The target was a bacterial YCII-related domain-containing protein.

Target sequence: MKYMLLMQFPLASWRVGRIETWPQADIARHMDYLARMRADLEQAGELVDTQGLTGPEAALEVQARADGSPAITDGPFAEAKEFMAGYMIVDVENAQRACDIAARWSHGPDPGGTPLNFPVQVRQVMCAFGSEE

Starting nanobody (the binder), numbered sequentially rather than by an antibody scheme: QVQLVESGGGLVQPGGSLRLSCAASGFTFSDYQMNWYRQVPGQGLEWVTSIDTDGDTEYADSVKGRFTVSRDNPKSTVSLQMNSLKPEDTGVYYCMALSSNGYFGYHWGQGTQVTVSS

Here is the predicted structure of the unmutated complex.
Amino acid sequence: MKYMLLMQFPLASWRVGRIETWPQADIARHMDYLARMRADLEQAGELVDTQGLTGPEAALEVQARADGSPAITDGPFAEAKEFMAGYMIVDVENAQRACDIAARWSHGPDPGGTPLNFPVQVRQVMCAFGSEE
Amino acid sequence: QVQLVESGGGLVQPGGSLRLSCAASGFTFSDYQMNWYRQVPGQGLEWVTSIDTDGDTEYADSVKGRFTVSRDNPKSTVSLQMNSLKPEDTGVYYCMALSSNGYFGYHWGQGTQVTVSS
Repeated sequence: MKYMLLMQFPLASWRVGRIETWPQADIARHMDYLARMRADLEQAGELVDTQGLTGPEAALEVQARADGSPAITDGPFAEAKEFMAGYMIVDVENAQRACDIAARWSHGPDPGGTPLNFPVQVRQVMCAFGSEE
Repeated sequence: QVQLVESGGGLVQPGGSLRLSCAASGFTFSDYQMNWYRQVPGQGLEWVTSIDTDGDTEYADSVKGRFTVSRDNPKSTVSLQMNSLKPEDTGVYYCMALSSNGYFGYHWGQGTQVTVSS
């Protein structure tokens, strides 16, 4: 079963998530933690995809006008409390395993080595309409 | 699809040289700080060098004067010239792209093995 794990980072604390601003040793510690997790997931055949995303100031919201043309709004969006900083797609036996992976991802170290414990939403990937899956 | 593919690793004698290359695709290469990290067996990742979007470089003390990082934005490549190699330089070398515009915005490759041995 495939689950999408969504890093929903609070907008008020988004600066901690700007890893390029961390001291190099702290970046390396965080990357080592993630490298170990990725290796375990790949060995188990559980990792489908993972990507980071640009910040909310680079986000675009598009809504079709009545004639089908795009109406575009630049971020950051004043009403939003959170934004999606990245995602992971896992293929696992059940929802509990997806939650365990999400907790491990969430527990990655901050610049002081303290677990970040950022919120992760876990959503099952559904088949598209007309799909055999 | 984002890809970083390292190459140029191998076995070399102490005092020798290697040139690593990292080919990037699937993102706007010129917007990323490029980094080299290495993993020594039984230890965590060690930062080796960085080259920012303006071409400014930084080096770990252990490699200063021996390693040179460079980037070619039109070709979407970053290179690491490693001279005067020592046994302690042995490890898996990872290329890592770090976004200045995103949260946890990084990409990294599968690594290339460098072995410095008599």

All structures and outcomes described here were computed, and none was measured.

## Step 1: positions 98, 101, 103, 106

The binder's CDR3 loop received tyrosine in place of Leu98, aspartate in place of Asn101, phenylalanine in place of Tyr103 and glutamine in place of Tyr106. Leu98 had rested on target Ile19 and Glu20, Tyr106 on target Leu34, and Tyr103 on a patch including target Trp14, Arg18 and Phe83. Asn101 and Tyr103 had made backbone hydrogen bonds to target Gly55 and Leu53, respectively. Predicted binding was greatly reduced against the baseline, the best design so far. No reliable binding arrangement emerged, leaving the cause unclear.

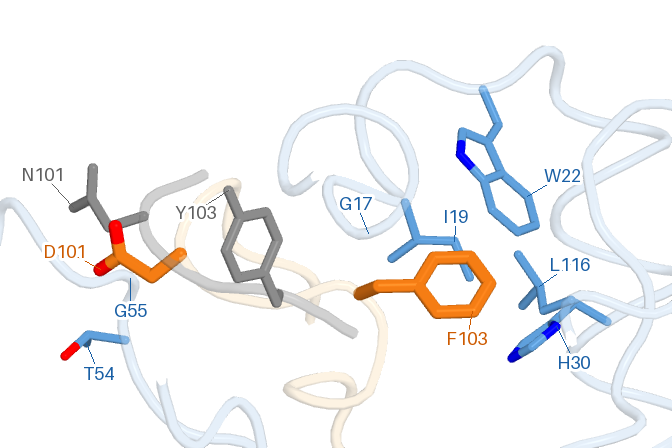
Phe103 and Asp101 overlaid on the earlier pose near target Gly17, Ile19 and Gly55, with old side chains gray, new ones orange and target residues blue. In every panel, a dashed line is a polar contact in that particular model; the text goes by what most predictions agree on, which may be fewer bonds.

## Step 2: positions 98, 103, 104, 106

Glutamate replaced Leu98, arginine Tyr103, methionine Phe104 and leucine Tyr106. Binder Phe104 had occupied a largely hydrophobic pocket including target Met7, Phe9, Ile19, Trp22 and His30. The variant was a far poorer predicted binder and could not be placed with confidence. Trading aromatic and aliphatic packing for charges and smaller groups was a plausible cause.

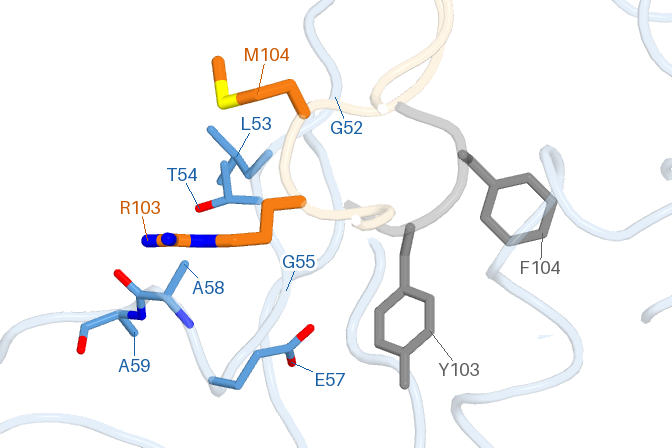
Arg103 and Met104 overlaid on the earlier pose near target Leu53, Thr54 and Glu57.

## Step 3: positions 98, 101, 103, 106

The binder residues from step 1 were changed again, with arginine in place of Leu98, threonine in place of both Asn101 and Tyr103, and tryptophan in place of Tyr106. Predicted affinity was much lower, and the pose was uncertain. Threonine was probably too small to cover the surface under Tyr103.

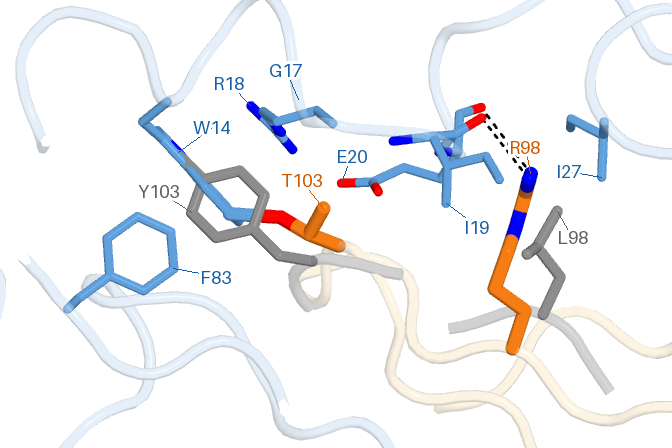
Thr103 and Arg98 with target Trp14, Arg18, Ile19 and Glu20.

## Step 4: positions 99, 100, 101, 103

Aspartate replaced Ser99, valine both Ser100 and Asn101, and isoleucine Tyr103. Ser99 had grazed target Glu20, and Ser100 had shared a backbone hydrogen bond with target Arg18. The variant was expected to be a weaker binder. No dependable pose was found; several beta-branched residues close together may have distorted the loop.

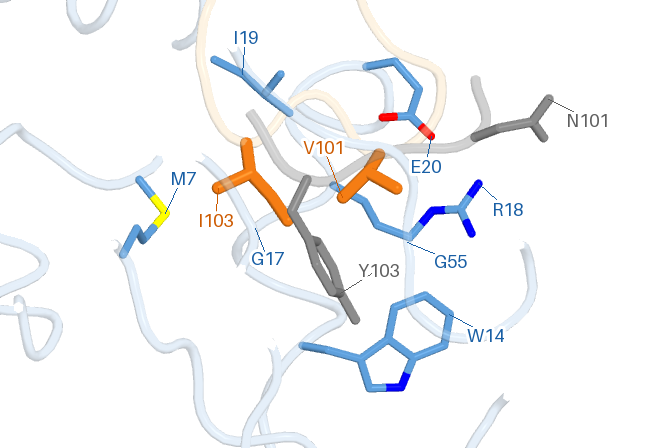
Ile103 and Val101 overlaid on the earlier pose near target Trp14, Arg18 and Gly55.

## Step 5: positions 100, 102, 103, 105

Leucine took the place of Ser100 and Tyr103, and serine that of Gly102 and Gly105. Gly102 had lain lightly against target loop residues including Arg18 and Gly55, while Gly105 had brushed target Ile19. These mutations were predicted to weaken binding greatly and left the complex unresolved. Loss of the ring or of glycine's flexibility could have contributed.

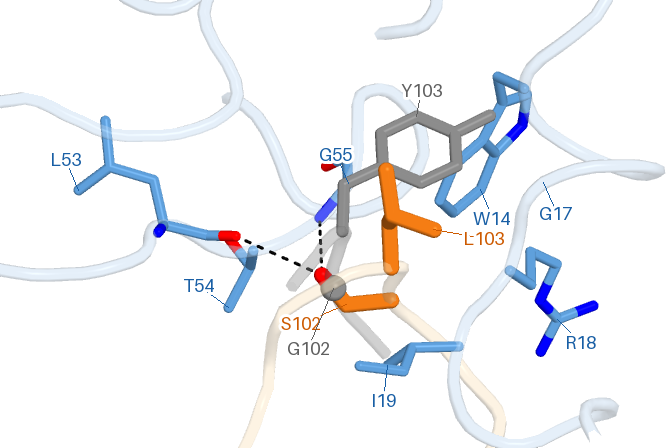
Leu103 and Ser102 with target Trp14, Arg18 and Gly55.

## Step 6: positions 98, 103

Arginine in place of Leu98 was paired with isoleucine in place of Tyr103, altering the residues that covered target Ile19 and Trp14, respectively. Predicted binding was sharply reduced, again without a credible pose. At least one of the original side chains therefore appeared important.

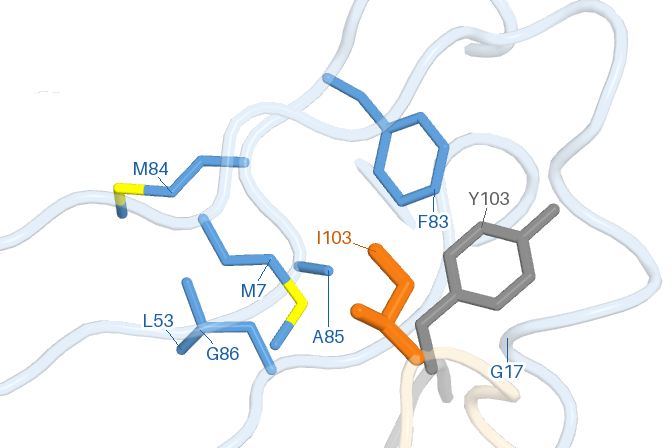
Ile103 overlaid on the earlier pose near target Leu53, Phe83 and Ala85.

## Step 7: position 96

Leucine was tested in place of Met96, which lay against helical target Met31 from the base of CDR3. Predicted binding was essentially unchanged, and the baseline was kept. Leucine made the same contact, suggesting that either hydrophobic side chain sufficed.

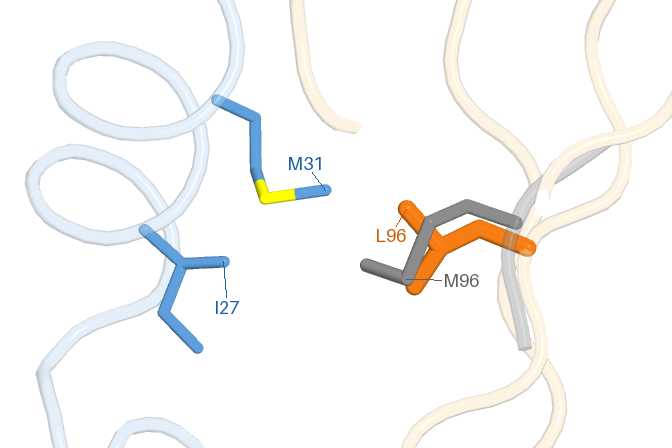
Leu96 with target Ile27 and Met31.

## Step 8: position 58

CDR2 received threonine in place of Glu58, which had only skimmed target Gln24. Predicted affinity stayed about the same, and the mutation was not retained. Threonine made no persistent contact, so the original one probably mattered little.

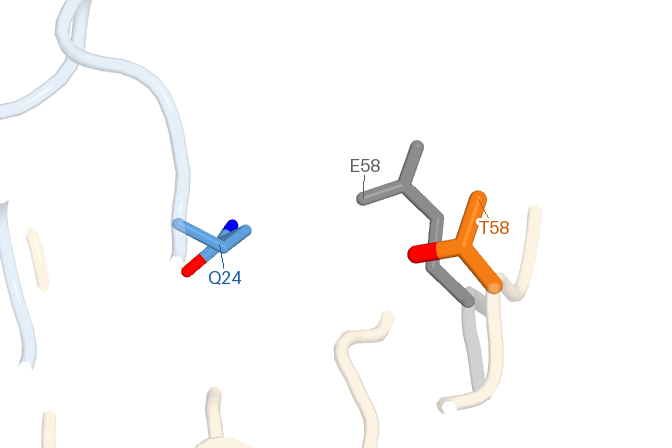
Thr58 with target Gln24.

## Step 9: position 104

Tyrosine in place of Phe104 added a hydroxyl to the ring in the pocket around target Met7, Ile19 and His30. The variant was a better predicted binder and became the baseline. Tyr104 packed against those residues and target Trp14 and Trp105, and hydrogen-bonded to His30 and Trp105. Its backbone bond to target Gly17 and contacts with target Phe9, Trp22 and Leu116 were lost, as was binder Leu98's contact with Ile19. The pocket's polar ring nitrogens likely suited an aromatic residue that could also hydrogen-bond.

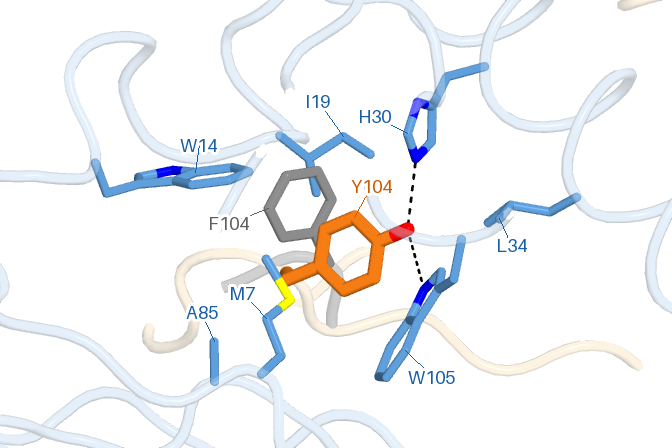
Tyr104 with target Met7, His30 and Trp105.

## Step 10: positions 50, 102, 103, 104

Alanine replaced CDR2 Ser50, proline Gly102, glutamine Tyr103 and phenylalanine Tyr104. In the new baseline, Ser50 hydrogen-bonded to target Gln24, and Tyr103 to target Glu57 and the backbone of target Ile19. The variant was expected to be a much weaker binder and had no trustworthy pose. Removing hydroxyls while stiffening the loop may have been responsible.

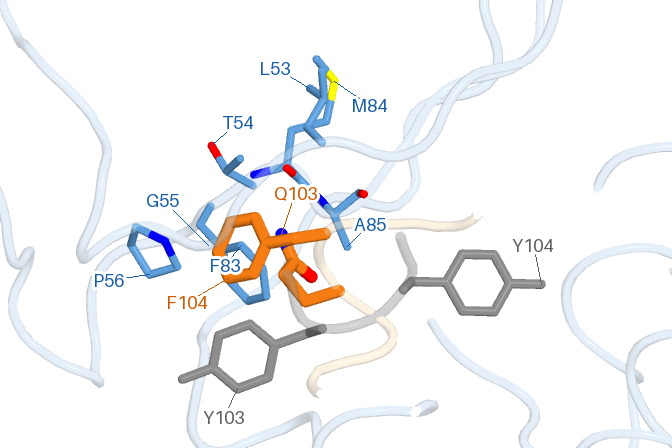
Gln103 and Phe104 overlaid on the earlier pose near target Leu53, Pro56 and Phe83.

## Step 11: positions 35, 102

Serine in place of CDR1 Asn35, which had slight contact with target Gln24, accompanied arginine in place of Gly102, beside target Arg18 and Gly55. Predicted affinity was lower. Ser35 had no stable contact and Arg102 merely grazed target Glu20. Binder Gln33 gained a hydrogen bond to Gln24, but the backbone bonds from Asn101 to target Gly55 and Tyr103 to target Ile19 disappeared. The bulky arginine probably displaced the loop.

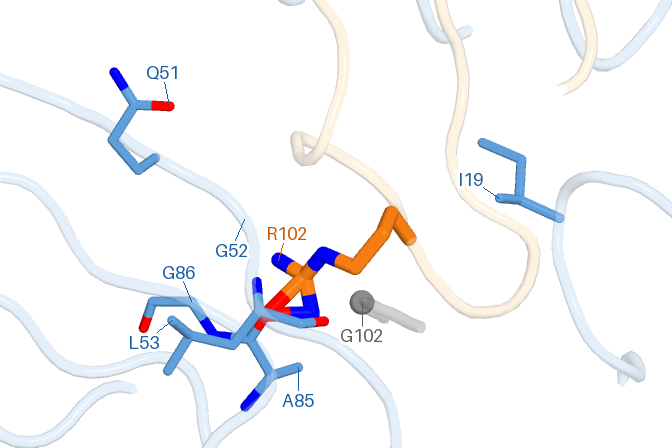
Arg102 near target Gln51, Gly52 and Leu53, with the old binder overlaid on the new pose.

## Step 12: positions 50, 98, 102, 104

Proline replaced Ser50, valine Leu98, threonine Gly102 and tryptophan Tyr104. Leu98 had rested on target Glu20, while Ser50 and Tyr104 had supplied hydrogen bonds. Predicted binding was greatly reduced. Val98 packed on target Ile19 and Glu20, Thr102 made a backbone bond to Ile19, and Trp104 reached target Leu34 and Phe118. However, the hydrogen bonds to target Gln24, His30 and Trp105 from positions 50 and 104 were gone, which may have outweighed these gains.

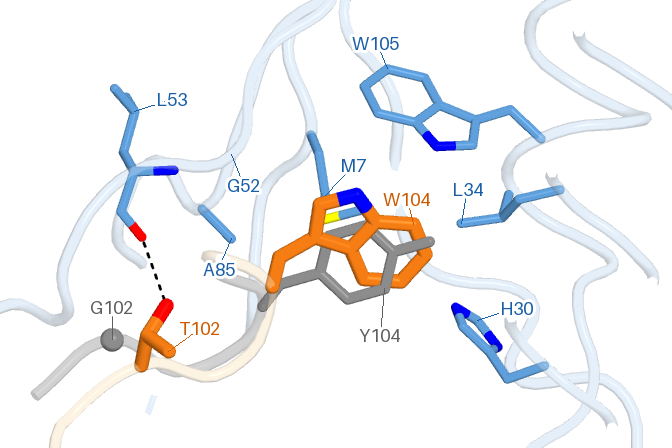
Trp104 and Thr102 with target Met7, His30 and Trp105.

## Step 13: positions 102, 103, 104, 106

Histidine took the place of Gly102, and phenylalanine that of Tyr103, Tyr104 and Tyr106, the last of which had covered target Met31 and Leu34. The variant was a far poorer predicted binder. Phe106 extended its packing, but Phe103 lost target Trp14, Glu57 and Phe83, and Phe104 touched only target Met7 and Phe9. The hydroxyls at 103 and 104 may have positioned their rings, although His102 could also have shifted the loop.

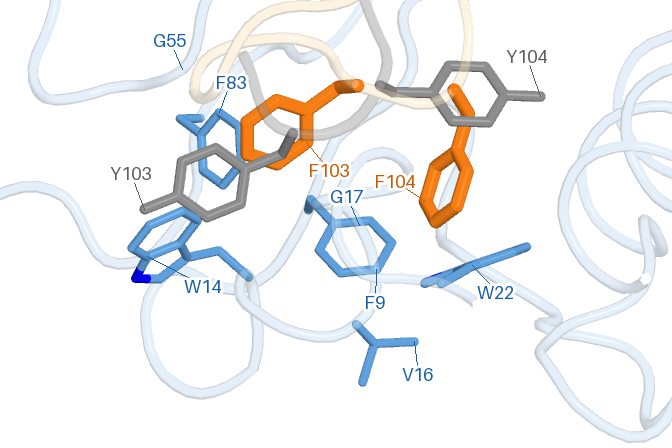
Phe103 and Phe104 with target Phe9, Trp14 and Gly55.

## Step 14: positions 35, 101

Serine in place of Asn35, near target Gln24, was combined with arginine in place of Asn101, whose backbone bonded to target Gly55. The pair was predicted to strengthen binding, and both were carried forward. Arg101 kept the backbone bond, Ser35 lightly touched Gln24, and binder Gln33 gained hydrogen bonds to Gln24 and the backbone of target Glu20. The smaller serine may have made room for Gln33, though neither mutation was tested alone. Its presence here pointed to Arg102 as the liability in step 11.

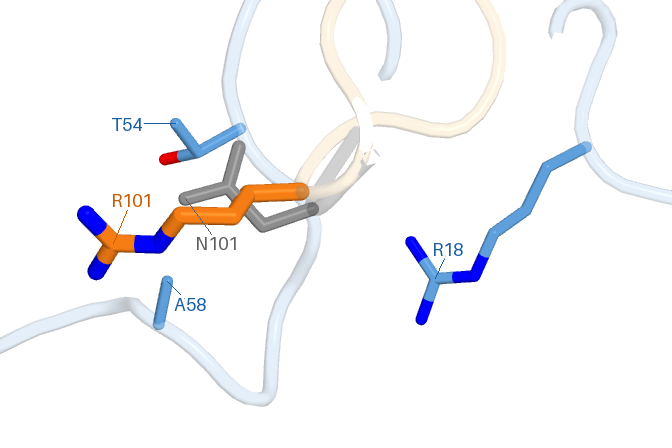
Arg101 with target Arg18, Thr54 and Ala58.

## Step 15: positions 33, 53, 99, 105

Arginine replaced CDR1 Gln33, lysine CDR2 Thr53, aspartate Ser99 and serine Gly105. Gln33 had bonded to target Glu20 and Gln24, Thr53 had no lasting contact, Ser99 had brushed Glu20, and Gly105 had skimmed target Ile19 and Gly52. Predicted binding was improved, and all four mutations entered the baseline.

Arg33 kept only the Gln24 bond, Ser105 packed against Gly52, and Lys53 and Asp99 made no stable contact. Binder Tyr37 gained a bond to Gln24 as Trp47 lost one, and Ser100 engaged target Arg18 and Glu20. A closer-fitting loop might explain the gain, but no single mutation could be credited.

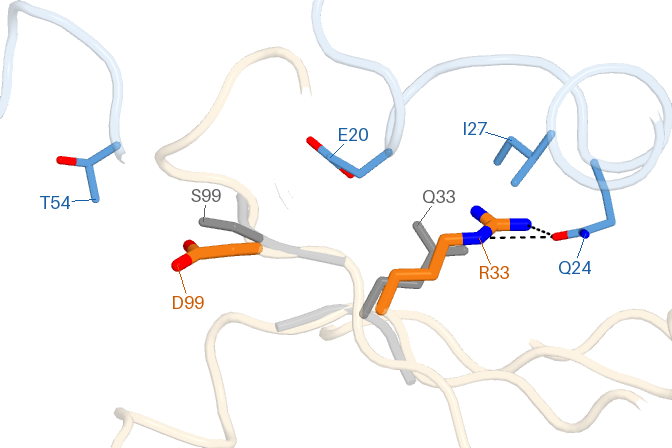
Arg33 and Asp99 with target Glu20, Gln24 and Ile27.

## Step 16: positions 99, 102, 104, 105

Serine replaced Asp99, leucine Gly102, tryptophan Tyr104 and glutamine Ser105. Asp99 had been free of the target, Gly102 near target Gly55, Tyr104 bonded to target His30, and Ser105 against target Gly52. Predicted affinity was much lower. Trp104 packed in the pocket without that hydrogen bond, Gln105 left Gly52, and Leu102 settled on target Thr54 while binder Arg101 lost Thr54 and Gly55. As in step 12, added bulk apparently did not compensate for lost hydrogen bonds.

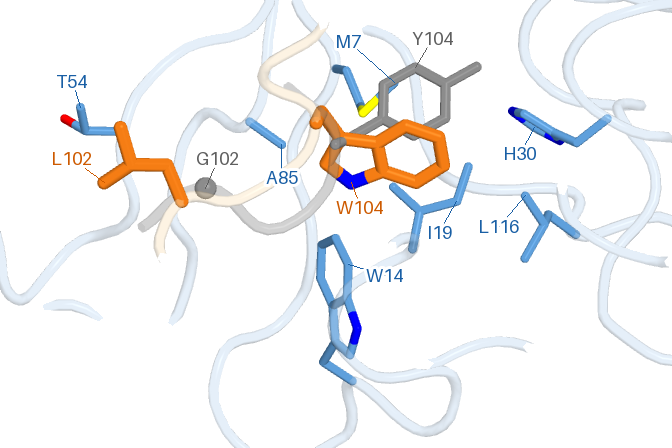
Trp104 and Leu102 with target Trp14, His30 and Thr54.

## Step 17: positions 98, 103, 105, 106

Serine replaced Leu98, aspartate Tyr103, arginine Ser105 and tryptophan Tyr106. Leu98 had covered target Ile19, Glu20 and Ile27, Tyr103 had bonded to target Arg18 and Glu57, and the others had rested on target Gly52, Met31 and Leu34. The variant was expected to be a far weaker binder, and its placement was unreliable. Aspartate probably suited neither the hydrophobic patch nor the nearby Glu57.

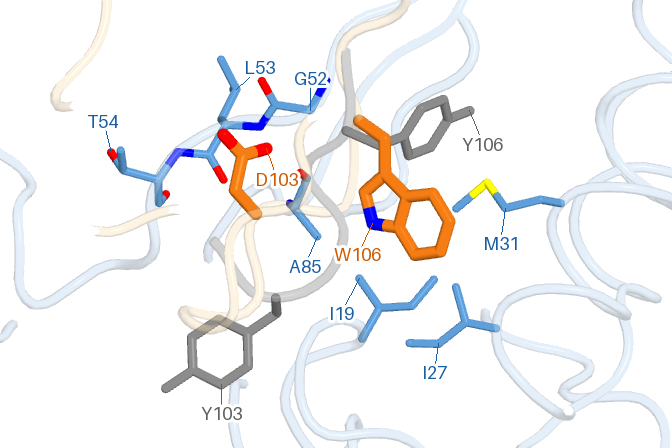
Asp103 and Trp106 overlaid on the earlier pose near target Ile19, Met31 and Leu53.

## Final design and target preferences

The step 15 design was the best overall, a far better predicted binder than the start, with a confidently modelled interface.

Final sequence: QVQLVESGGGLVQPGGSLRLSCAASGFTFSDYRMSWYRQVPGQGLEWVTSIDKDGDTEYADSVKGRFTVSRDNPKSTVSLQMNSLKPEDTGVYYCMALDSRGYYSYHWGQGTQVTVSS

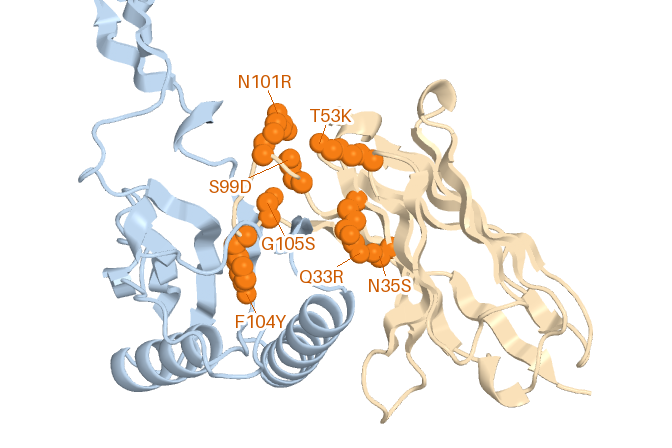
The final complex, with the target pale blue, the binder pale orange and side chains differing from the start as orange spheres.

The predictions favored tyrosine at binder positions 103 and 104. Tyr104, the only isolated improvement, filled the pocket around target Met7, Trp14, Ile19 and Trp105 and hydrogen-bonded to target His30. Tyr103 covered target Leu11, Trp14 and Phe83 and bonded to target Arg18, Ile19 and Glu57. Every variant replacing it fared worse, although each carried other mutations.

Along the target's helices, the favored design placed hydrophobic Leu98 on Ile19 and Ile27, and Tyr37, Leu45, Met96, Tyr106 and Trp108 around Met31, with leucine equally acceptable at 96. Binder Arg33, Tyr37 and Ser50 supplied hydrogen bonds to target Gln24, while Arg101 held the backbone of target Gly55 and the small Ser105 fitted against target Gly52.

The predictions disfavored phenylalanine or tryptophan at binder position 104 and, on evidence from combined mutations only, replacing Leu98 or Tyr103 or adding any side chain at Gly102.